The starting design is an antibody Fv that sits against a helical, positively charged patch of a GatB/YqeY domain-containing protein from Coriobacteriia. All structures and binding outcomes described here are computed rather than measured.

Target sequence: EVTAQIKRTLKQTNETLEMSEKVGNNAERTENLREQVAVLESLLPQQVSGDELVALVEKTIAELGATSKKDMGRVMGALTAATNGNFDKPAAAKEVGSRLS

Starting design: VH: EVQLQESGPSLVKPSQTLSLTCSVTGDSITSDIWSWIRKFPGNKLEYMGYISRSGSTYYHPSLKSRISITRDTSKNQYYLQLNSVTTEDTATYYCARDDFEYWGQGTSVTVSS VL: DIVLTQSPATLSVTPGDSVSLSCRASQSVYKYLHWYQQKSHESPRLLIKYANERASGIPSRFSGSGSGTDFTLSINSVETEDFGMYFCQQQFEALDTFGGGTKLEIK

Folding the sequences together gives this model.
């Protein structure tokens, strides 16, 4: 819930920043908006991605004994549980798909 | 060809342990993931948990303190144990392969003094 | 928990009608949404897996669509054997959840 509010505020702030950059008539306001974006981004949890994600996919497949594409949903569900939903889902789906052929 | 059949008591007293067996034929229980699901009066379905091919388990968070899912691969059976039952555990209990293509017929369990 | 909201709660139709049943998820479940039929005193029967793939042996009058949060089960030309309960289920996170069901009944 707090994370969702932060994401909504971040989206709105980025939209305002984009417009302020286009107009270009108030450099101080534009810089203050950039600083606000950086603070909001620092409050969000880091997404599981890259090599960390690959390792987690391997661990999850082994723990489930997953062997084929029919297990895809259960592997994705276990990744969601392990990361509280905060992972690179397209990359995970690709990595899992390549291993469960 | 794959068939699942639940067995166990139909009546359990409050505070006791509910123990159910799922007998599987036509498939090895080590070749797939196997689940327990229950249906409450009023048509509410609740996923209770699974046992994986490797024997690792997952349990519904609200049940985690009192549920156990185990198996006996030599009998090709897996089991549900639910401790400290209350009347709110009254339901029809189903075993199913976790792709949900095959389900048992269901067993009705009433928790009552 | 991911909440699945099914609507309507009840559909009253005449055989031959075409119907659509809705399932809305509280957050994206991508395509990991399945549909089941359950008749009185029977076990659930898998109809549609992964939003739009018919399960083995399911007649072509059943189809599924949607992704993310909005999903639809369609039945073209309802037959008398189709009356019963319909449930959606998500398998996106470790805890599966089911919708509250839609009852399809004869008008």
């Amino acid at each position: 819930e707090v994370t969702a509010q932060i994401k909504r505020t971040l989206k709105q702030t980025n939209e305002t920043l984009e417009m302020s950059e286009k107009v270009g008539n108030n450099a101080e306001r534009t810089e203050n908006l950039r600083e606000q974006v950086a603070v909001l981004e620092s409050l969000l949890p880091q997404q599981v991605s890259g090599d960390e994600l690959v390792a987690l996919v391997e661990k999850t497949i082994a723990e489930l004994g997953a062997t084929s594409k029919k297990d895809m949903g259960r592997v994705m569900g276990a990744l969601t549980a392990a990361t509280n939903g905060n992972f690179d889902k397209p990359a995970a789906a690709k990595e899992v798909g390549s291993r469960l052929s | 060809e794959v068939q699942l059949q639940e067995s166990g008591p139909s009546l359990v007293k409050p505070s006791q342990t509910l123990s159910l067996t799922c007998s599987v034929t036509g498939d090895s229980i080590t070749s797939d993931i196997w689940s327990w699901i229950r249906k409450f009066p009023g048509n509410k379905l609740e996923y209770m948990g699974y046992i994986s091919r490797s024997g690792s388990t997952y349990y519904h968070p609200s049940l985690k303190s009192r549920i156990s899912i185990t198996r006996d691969t030599s009998k090709n059976q897996y089991y549900l144990q639910l401790n400290s039952v209350t009347t709110e555990d009254t339901a029809t209990y189903y075993c199913a392969r976790d792709d949900f293509e095959y389900w048992g017929q269901g067993t009705s369990v009433t928790v009552s003094s | 928990d991911i909440v699945l909201t099914q609507s309507p709660a009840t559909l009253s139709v005449t055989p031959g009608d075409s119907v659509s049943l809705s399932c809305r998820a509280s957050q994206s479940v991508y395509k990991y949404l399945h549909w089941y039929q359950q008749k009185s005193h029977e076990s659930p029967r898998l109809l549609i897996k992964y939003a739009n793939e018919r399960a083995s042996g399911i007649p072509s009058r059943f189809s599924g669509s949607g992704s993310g949060t909005d999903f639809t089960l369609s039945i073209n030309s309802v037959e008398t054997e189709d009356f019963g309960m319909y449930f959606c289920q998500q398998q996106f996170e470790a805890l599966d959840t089911f919708g509250g069901g839609t009852k399809l009944e004869i008008k």

Residues are numbered sequentially along each chain, not by an antibody scheme. Target Arg74 lies among heavy-chain Ile33, Tyr47 and Tyr50 and light-chain Gln91, forming salt bridges with heavy-chain Asp98 and light-chain Asp96. Target Lys70 pairs with heavy-chain Asp32. CDR-H2 meets target Glu63 to Gly65, while the light-chain loops reach target Met72, Gly77 and Lys89.

The first mutant, heavy-chain I33K, replaces a CDR-H1 isoleucine that rests against target Arg74. In this model, it appears to leave the antibody worse at binding the target. No reliable pose emerges, but a lysine here would plausibly exchange nonpolar packing for repulsion from the arginine. The starting design remains the reference, the best design so far, from which each mutant is made and against which it is judged.

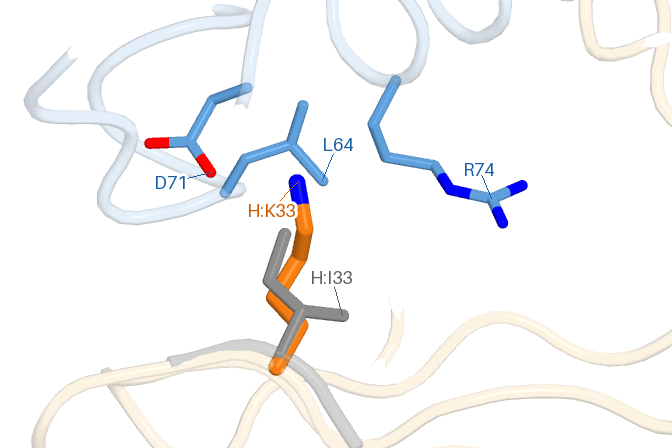
Heavy-chain I33K overlaid on the reference pose, with the old side chain in gray, the new one in orange and target Leu64, Asp71 and Arg74 in blue. The close-ups each come from a single predicted structure, whose polar contacts are dashed; the discussion ignores those that don't recur across predictions.

Heavy-chain R97D reverses the charge of a CDR-H3 arginine close to target Lys70. With this mutation applied, predicted binding is enhanced, and the mutant becomes the reference. Asp97 makes no persistent target contact, so relief of repulsion is a likely explanation. The pose also shifts: light-chain Gln27 gains a hydrogen bond to target Lys89, and light-chain Tyr30 and Phe92 meet target Ala93 and Met72, respectively. Heavy-chain Asp32 escapes the like charge of target Asp71, while heavy-chain Tyr47 loses its hydrogen bond to target Arg74 and heavy-chain Tyr50 leaves target Leu64.

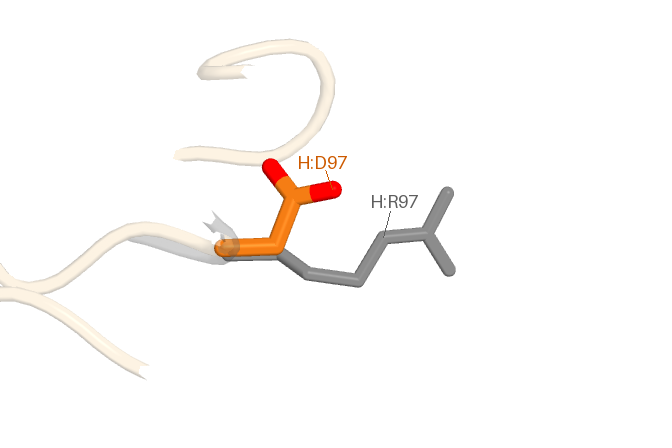
Heavy-chain R97D, with the previous binder overlaid on the new pose and no target residue near enough to draw.

Light-chain Y32F removes the hydroxyl from a CDR-L1 tyrosine lying against target Met72. The prediction flags this mutant as probably far looser than the reference. It cannot be placed on the target with confidence, and the tyrosine's packing contact does not explain why so small a change costs so much.

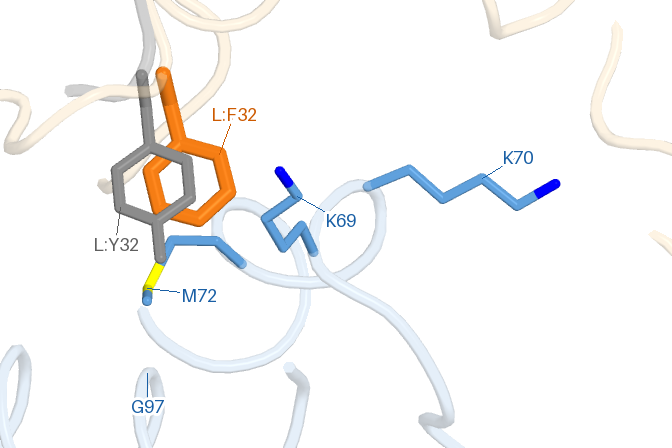
Light-chain Y32F overlaid on the reference pose, with target Lys69, Lys70, Met72 and Gly97.

In the same loop, light-chain Y30N substitutes a small amide for the ring that covers target Ala93. Following this mutation, computed binding is greatly reduced, and no dependable pose is found. Asparagine probably lacks the reach and nonpolar surface needed to cover the alanine's methyl group.

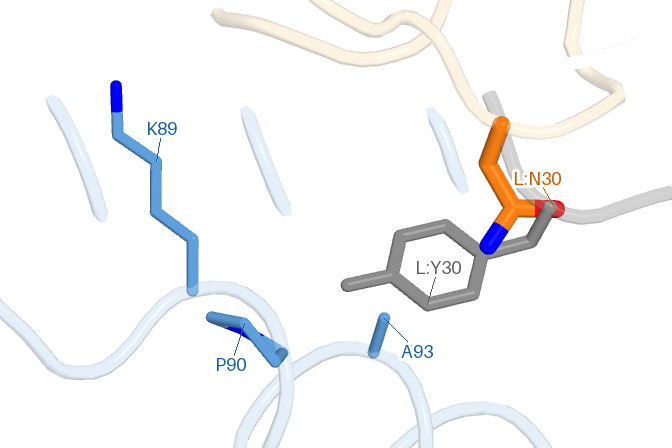
Light-chain Y30N beside target Lys89, Pro90 and Ala93.

Light-chain Y50F/A94S alters two loops. Tyr50 in CDR-L2 lies along target Lys69 and hydrogen-bonds to the backbone of target Lys70, while Ala94 in CDR-L3 shares a backbone hydrogen bond with target Gly73. In the computational screen, the pair is predicted to weaken binding. Phe50 touches both lysines without the hydrogen bond, Ser94 keeps its backbone bond, and light-chain Tyr32 gains contact with target Lys69. The cost could come from the lost hydroxyl, the more polar serine or both.

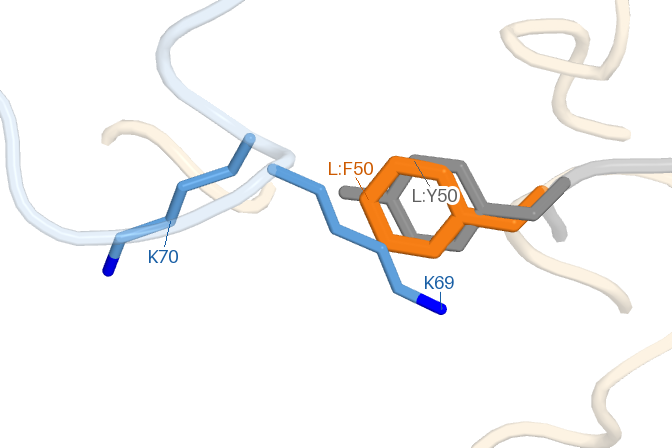
Light-chain Y50F beside target Lys69 and Lys70.

Light-chain A94V changes that alanine alone, enlarging the residue whose backbone bonds to target Gly73. In this model, the antibody appears to bind less well. Val94 preserves the bond and adds packing against target Gly73 and Arg74, so more contact need not be favorable. A side chain that branches so near the backbone may fit awkwardly where the two main chains meet.

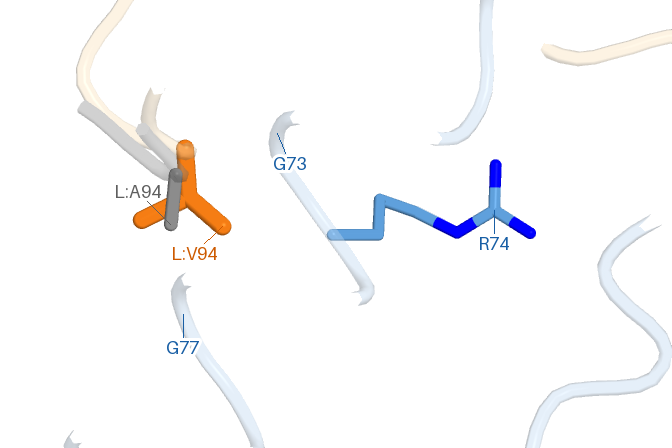
Light-chain A94V beside target Gly73, Arg74 and Gly77.

Light-chain Y50W puts a larger ring in place of the tyrosine that contacts target Lys69 and the backbone of Lys70. With it applied, binding is expected to be maintained, and the reference is kept. Trp50 lies against both lysines but loses the hydrogen bond. Its broader face may compensate by covering their aliphatic stems, or the bond may contribute little.

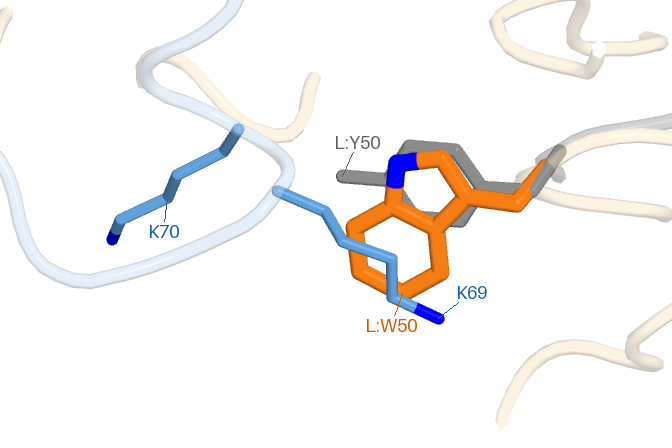
Light-chain Y50W beside target Lys69 and Lys70.

Light-chain Y32K exchanges the ring on target Met72 for a flexible, positively charged side chain. The model flags it as probably much looser than the reference and yields no trustworthy pose. Lysine is likely a poor substitute for an aromatic face against methionine, and the nearby target lysines may repel it.

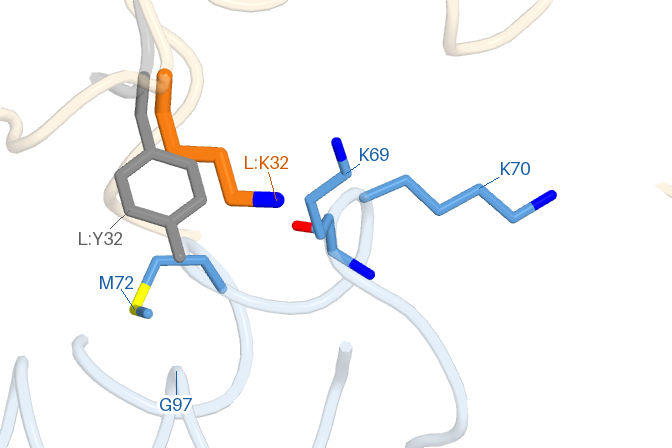
Light-chain Y32K overlaid on the reference pose, with target Lys69, Lys70, Met72 and Gly97.

Light-chain Y32A cuts the same partner of target Met72 back to a methyl group. Following this truncation, predicted binding falls sharply, again without a reliable pose. Since alanine adds no charge, losing the tyrosine seems sufficient to do the damage.

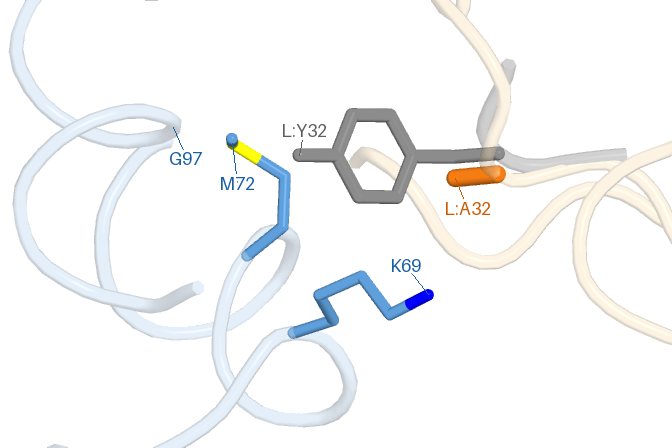
Light-chain Y32A overlaid on the reference pose, with target Lys69, Met72 and Gly97.

Heavy-chain S52D introduces an acid at a CDR-H2 serine that initially touched target Leu64 but has no stable contact in the reference. The screen predicts stronger binding, and this mutant becomes the reference. Asp52 has no consistent partner either, so direct contacts do not explain the gain. Longer-range attraction to the basic target surface is one possibility.

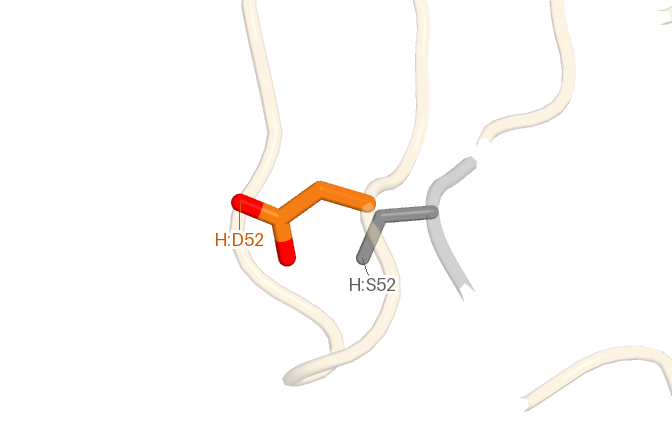
Heavy-chain S52D, with no target residue near enough to draw.

Light-chain Y30W enlarges the aromatic residue over target Ala93. In this model, it appears to leave binding no better or worse, and it is not carried forward. Trp30 retains the contact and extends to target Pro90. Taken with the asparagine result, this suggests that the position needs a broad ring and that tyrosine already supplies enough surface.

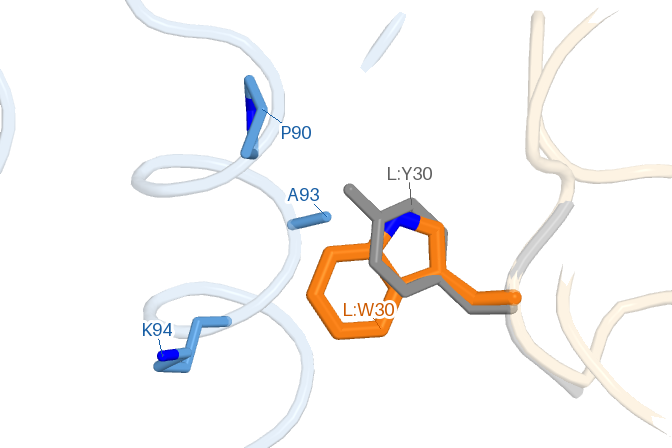
Light-chain Y30W beside target Pro90, Ala93 and Lys94.

Heavy-chain D32N/Y50D neutralizes the aspartate paired with target Lys70 and places an acid where a tyrosine lies against target Arg74. With both applied, computed binding is greatly reduced, and the pose is uncertain. The new acid apparently cannot make up for removing a salt bridge and an aromatic contact, although the effects of the two mutations cannot be separated.

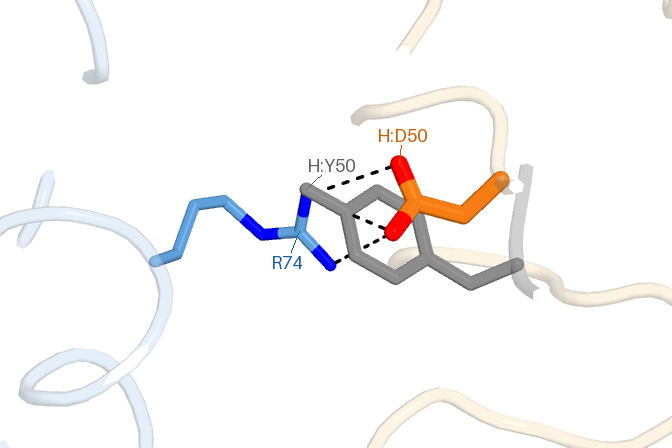
Heavy-chain Y50D beside target Arg74.

The next mutant is heavy-chain D98S/light-chain A94Q. In the reference, Asp98 only grazes target Lys70, and Ala94 holds its backbone bond to target Gly73. The prediction flags the pair as probably tighter than the reference, which it replaces. Ser98 hydrogen-bonds to target Lys70, and Gln94 keeps the backbone bond while reaching target Gly77, although light-chain Gln91 loses its own backbone bond to target Gly73. Serine may be better placed than the acid, and glutamine, unlike valine, is unbranched near the backbone, but neither mutation can be credited alone.

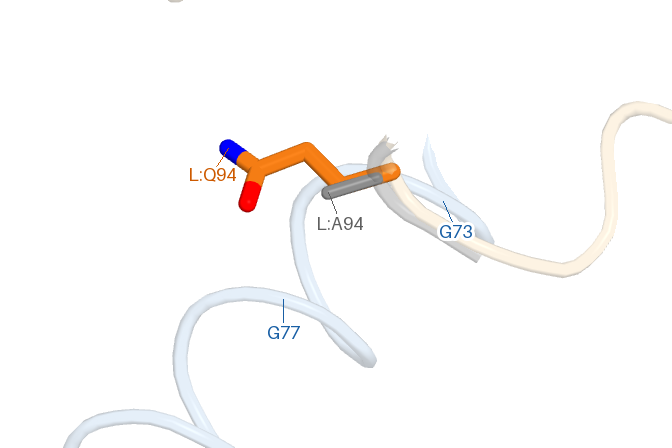
Light-chain A94Q beside target Gly73 and Gly77.

Light-chain Y32F is now made in this reference, where the tyrosine still rests on target Met72. Following the mutation, modelled binding is reduced. This time a pose is available, with Phe32 touching target Lys69 and Met72. Phenylalanine thus falls short in both backgrounds, suggesting a role for the hydroxyl that the target contacts do not reveal.

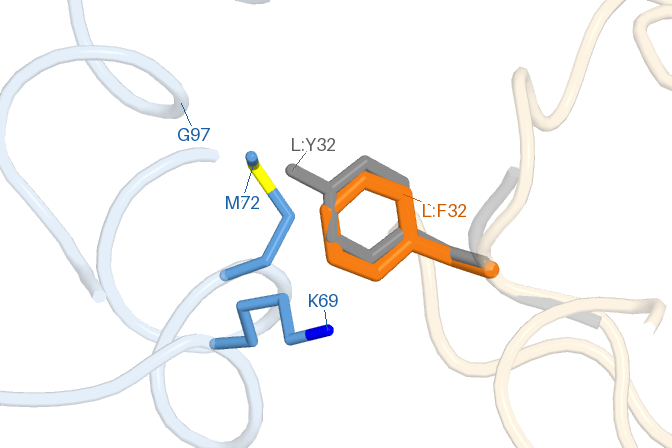
Light-chain Y32F beside target Lys69, Met72 and Gly97.

Light-chain N52D adds a negative charge at a CDR-L2 position with no lasting target contact. The screen predicts unchanged binding, so the reference stands. Asp52 also finds no partner, and although light-chain Lys31 is no longer close to the like charge of target Lys69, no benefit follows. The value of an added acid seems to depend on its location.

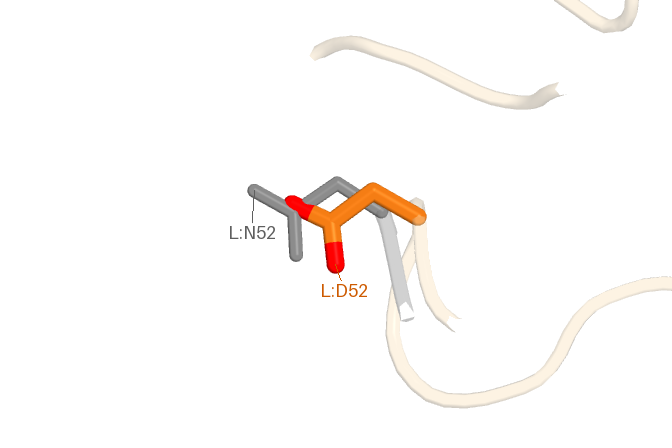
Light-chain N52D, with no target residue near enough to draw.

Light-chain F92I replaces a CDR-L3 ring that spans target Met72, Met76, Lys89 and Ala93. In this model, the antibody appears far worse at binding. Ile92 touches only target Met72. The hydrogen bond from heavy-chain Ser98 to target Lys70 and the salt bridge from light-chain Glu93 to target Lys89 disappear, while heavy-chain Asp52 gains a salt bridge to target Arg74. Hydrophobicity alone seems insufficient, probably because the shorter, branched side chain cannot span this surface.

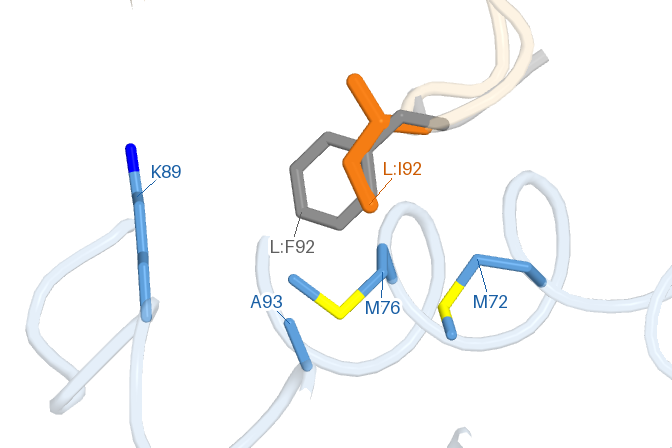
Light-chain F92I beside target Met72, Met76, Lys89 and Ala93.

Heavy-chain F100Y adds a hydroxyl to a CDR-H3 phenylalanine that makes no sustained target contact. With it applied, predicted binding is maintained, and the reference is retained. Tyr100 does not engage the target either, which probably accounts for the neutral result.

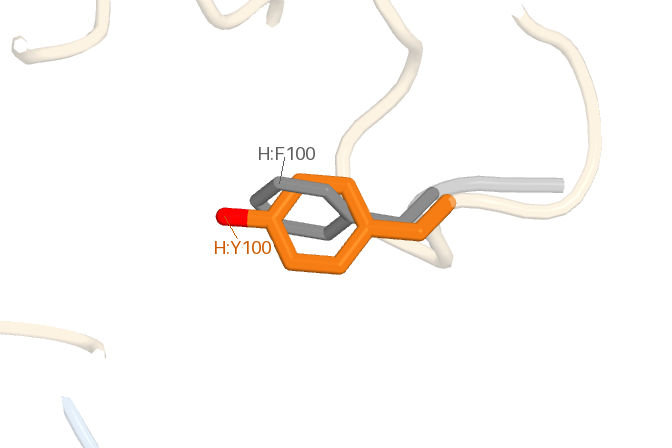
Heavy-chain F100Y, with no target residue near enough to draw.

The best design overall carries heavy-chain S52D/R97D/D98S and light-chain A94Q. It is predicted to bind far better than the starting design, with moderate confidence in the modelled interface.

Final design: VH: EVQLQESGPSLVKPSQTLSLTCSVTGDSITSDIWSWIRKFPGNKLEYMGYIDRSGSTYYHPSLKSRISITRDTSKNQYYLQLNSVTTEDTATYYCADSDFEYWGQGTSVTVSS VL: DIVLTQSPATLSVTPGDSVSLSCRASQSVYKYLHWYQQKSHESPRLLIKYANERASGIPSRFSGSGSGTDFTLSINSVETEDFGMYFCQQQFEQLDTFGGGTKLEIK

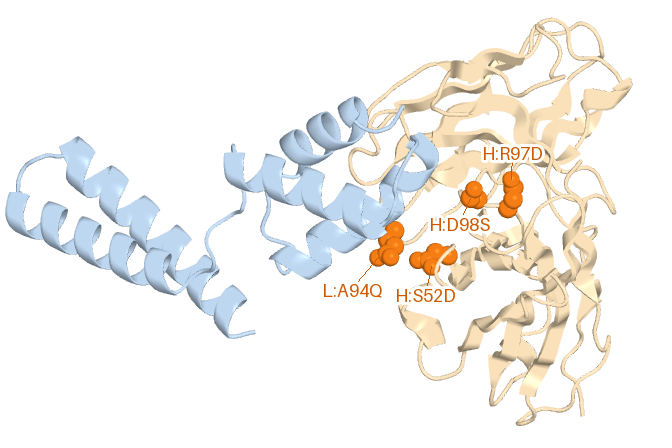
The final complex, with the target in pale blue, the binder in pale orange and the side chains that differ from the start as orange spheres.

Against this target, the predictions favor aromatic rings over the exposed nonpolar parts of the helices. Light-chain position 92 is best left as phenylalanine across target Met72, Met76, Lys89 and Ala93, and light-chain position 32 as tyrosine on target Met72, where even phenylalanine is disfavored. Light-chain positions 30 and 50 accept tyrosine or tryptophan, against target Ala93 and Lys69, respectively. Light-chain position 94 holds a backbone bond to target Gly73 and does better with alanine than valine; glutamine there is favored together with heavy-chain Ser98, which bonds to target Lys70.

Around the target's basic residues, the predictions favor a less positive binder, with aspartates at heavy-chain positions 52 and 97 even without direct contacts, although an acid at light-chain position 52 adds nothing. They also support keeping heavy-chain Ile33 against target Arg74, along with heavy-chain Asp32 and Tyr50, tested only as a pair, at target Lys70 and Arg74. The changes to avoid are new lysines facing this patch and replacement of the contacting rings with smaller or nonaromatic side chains.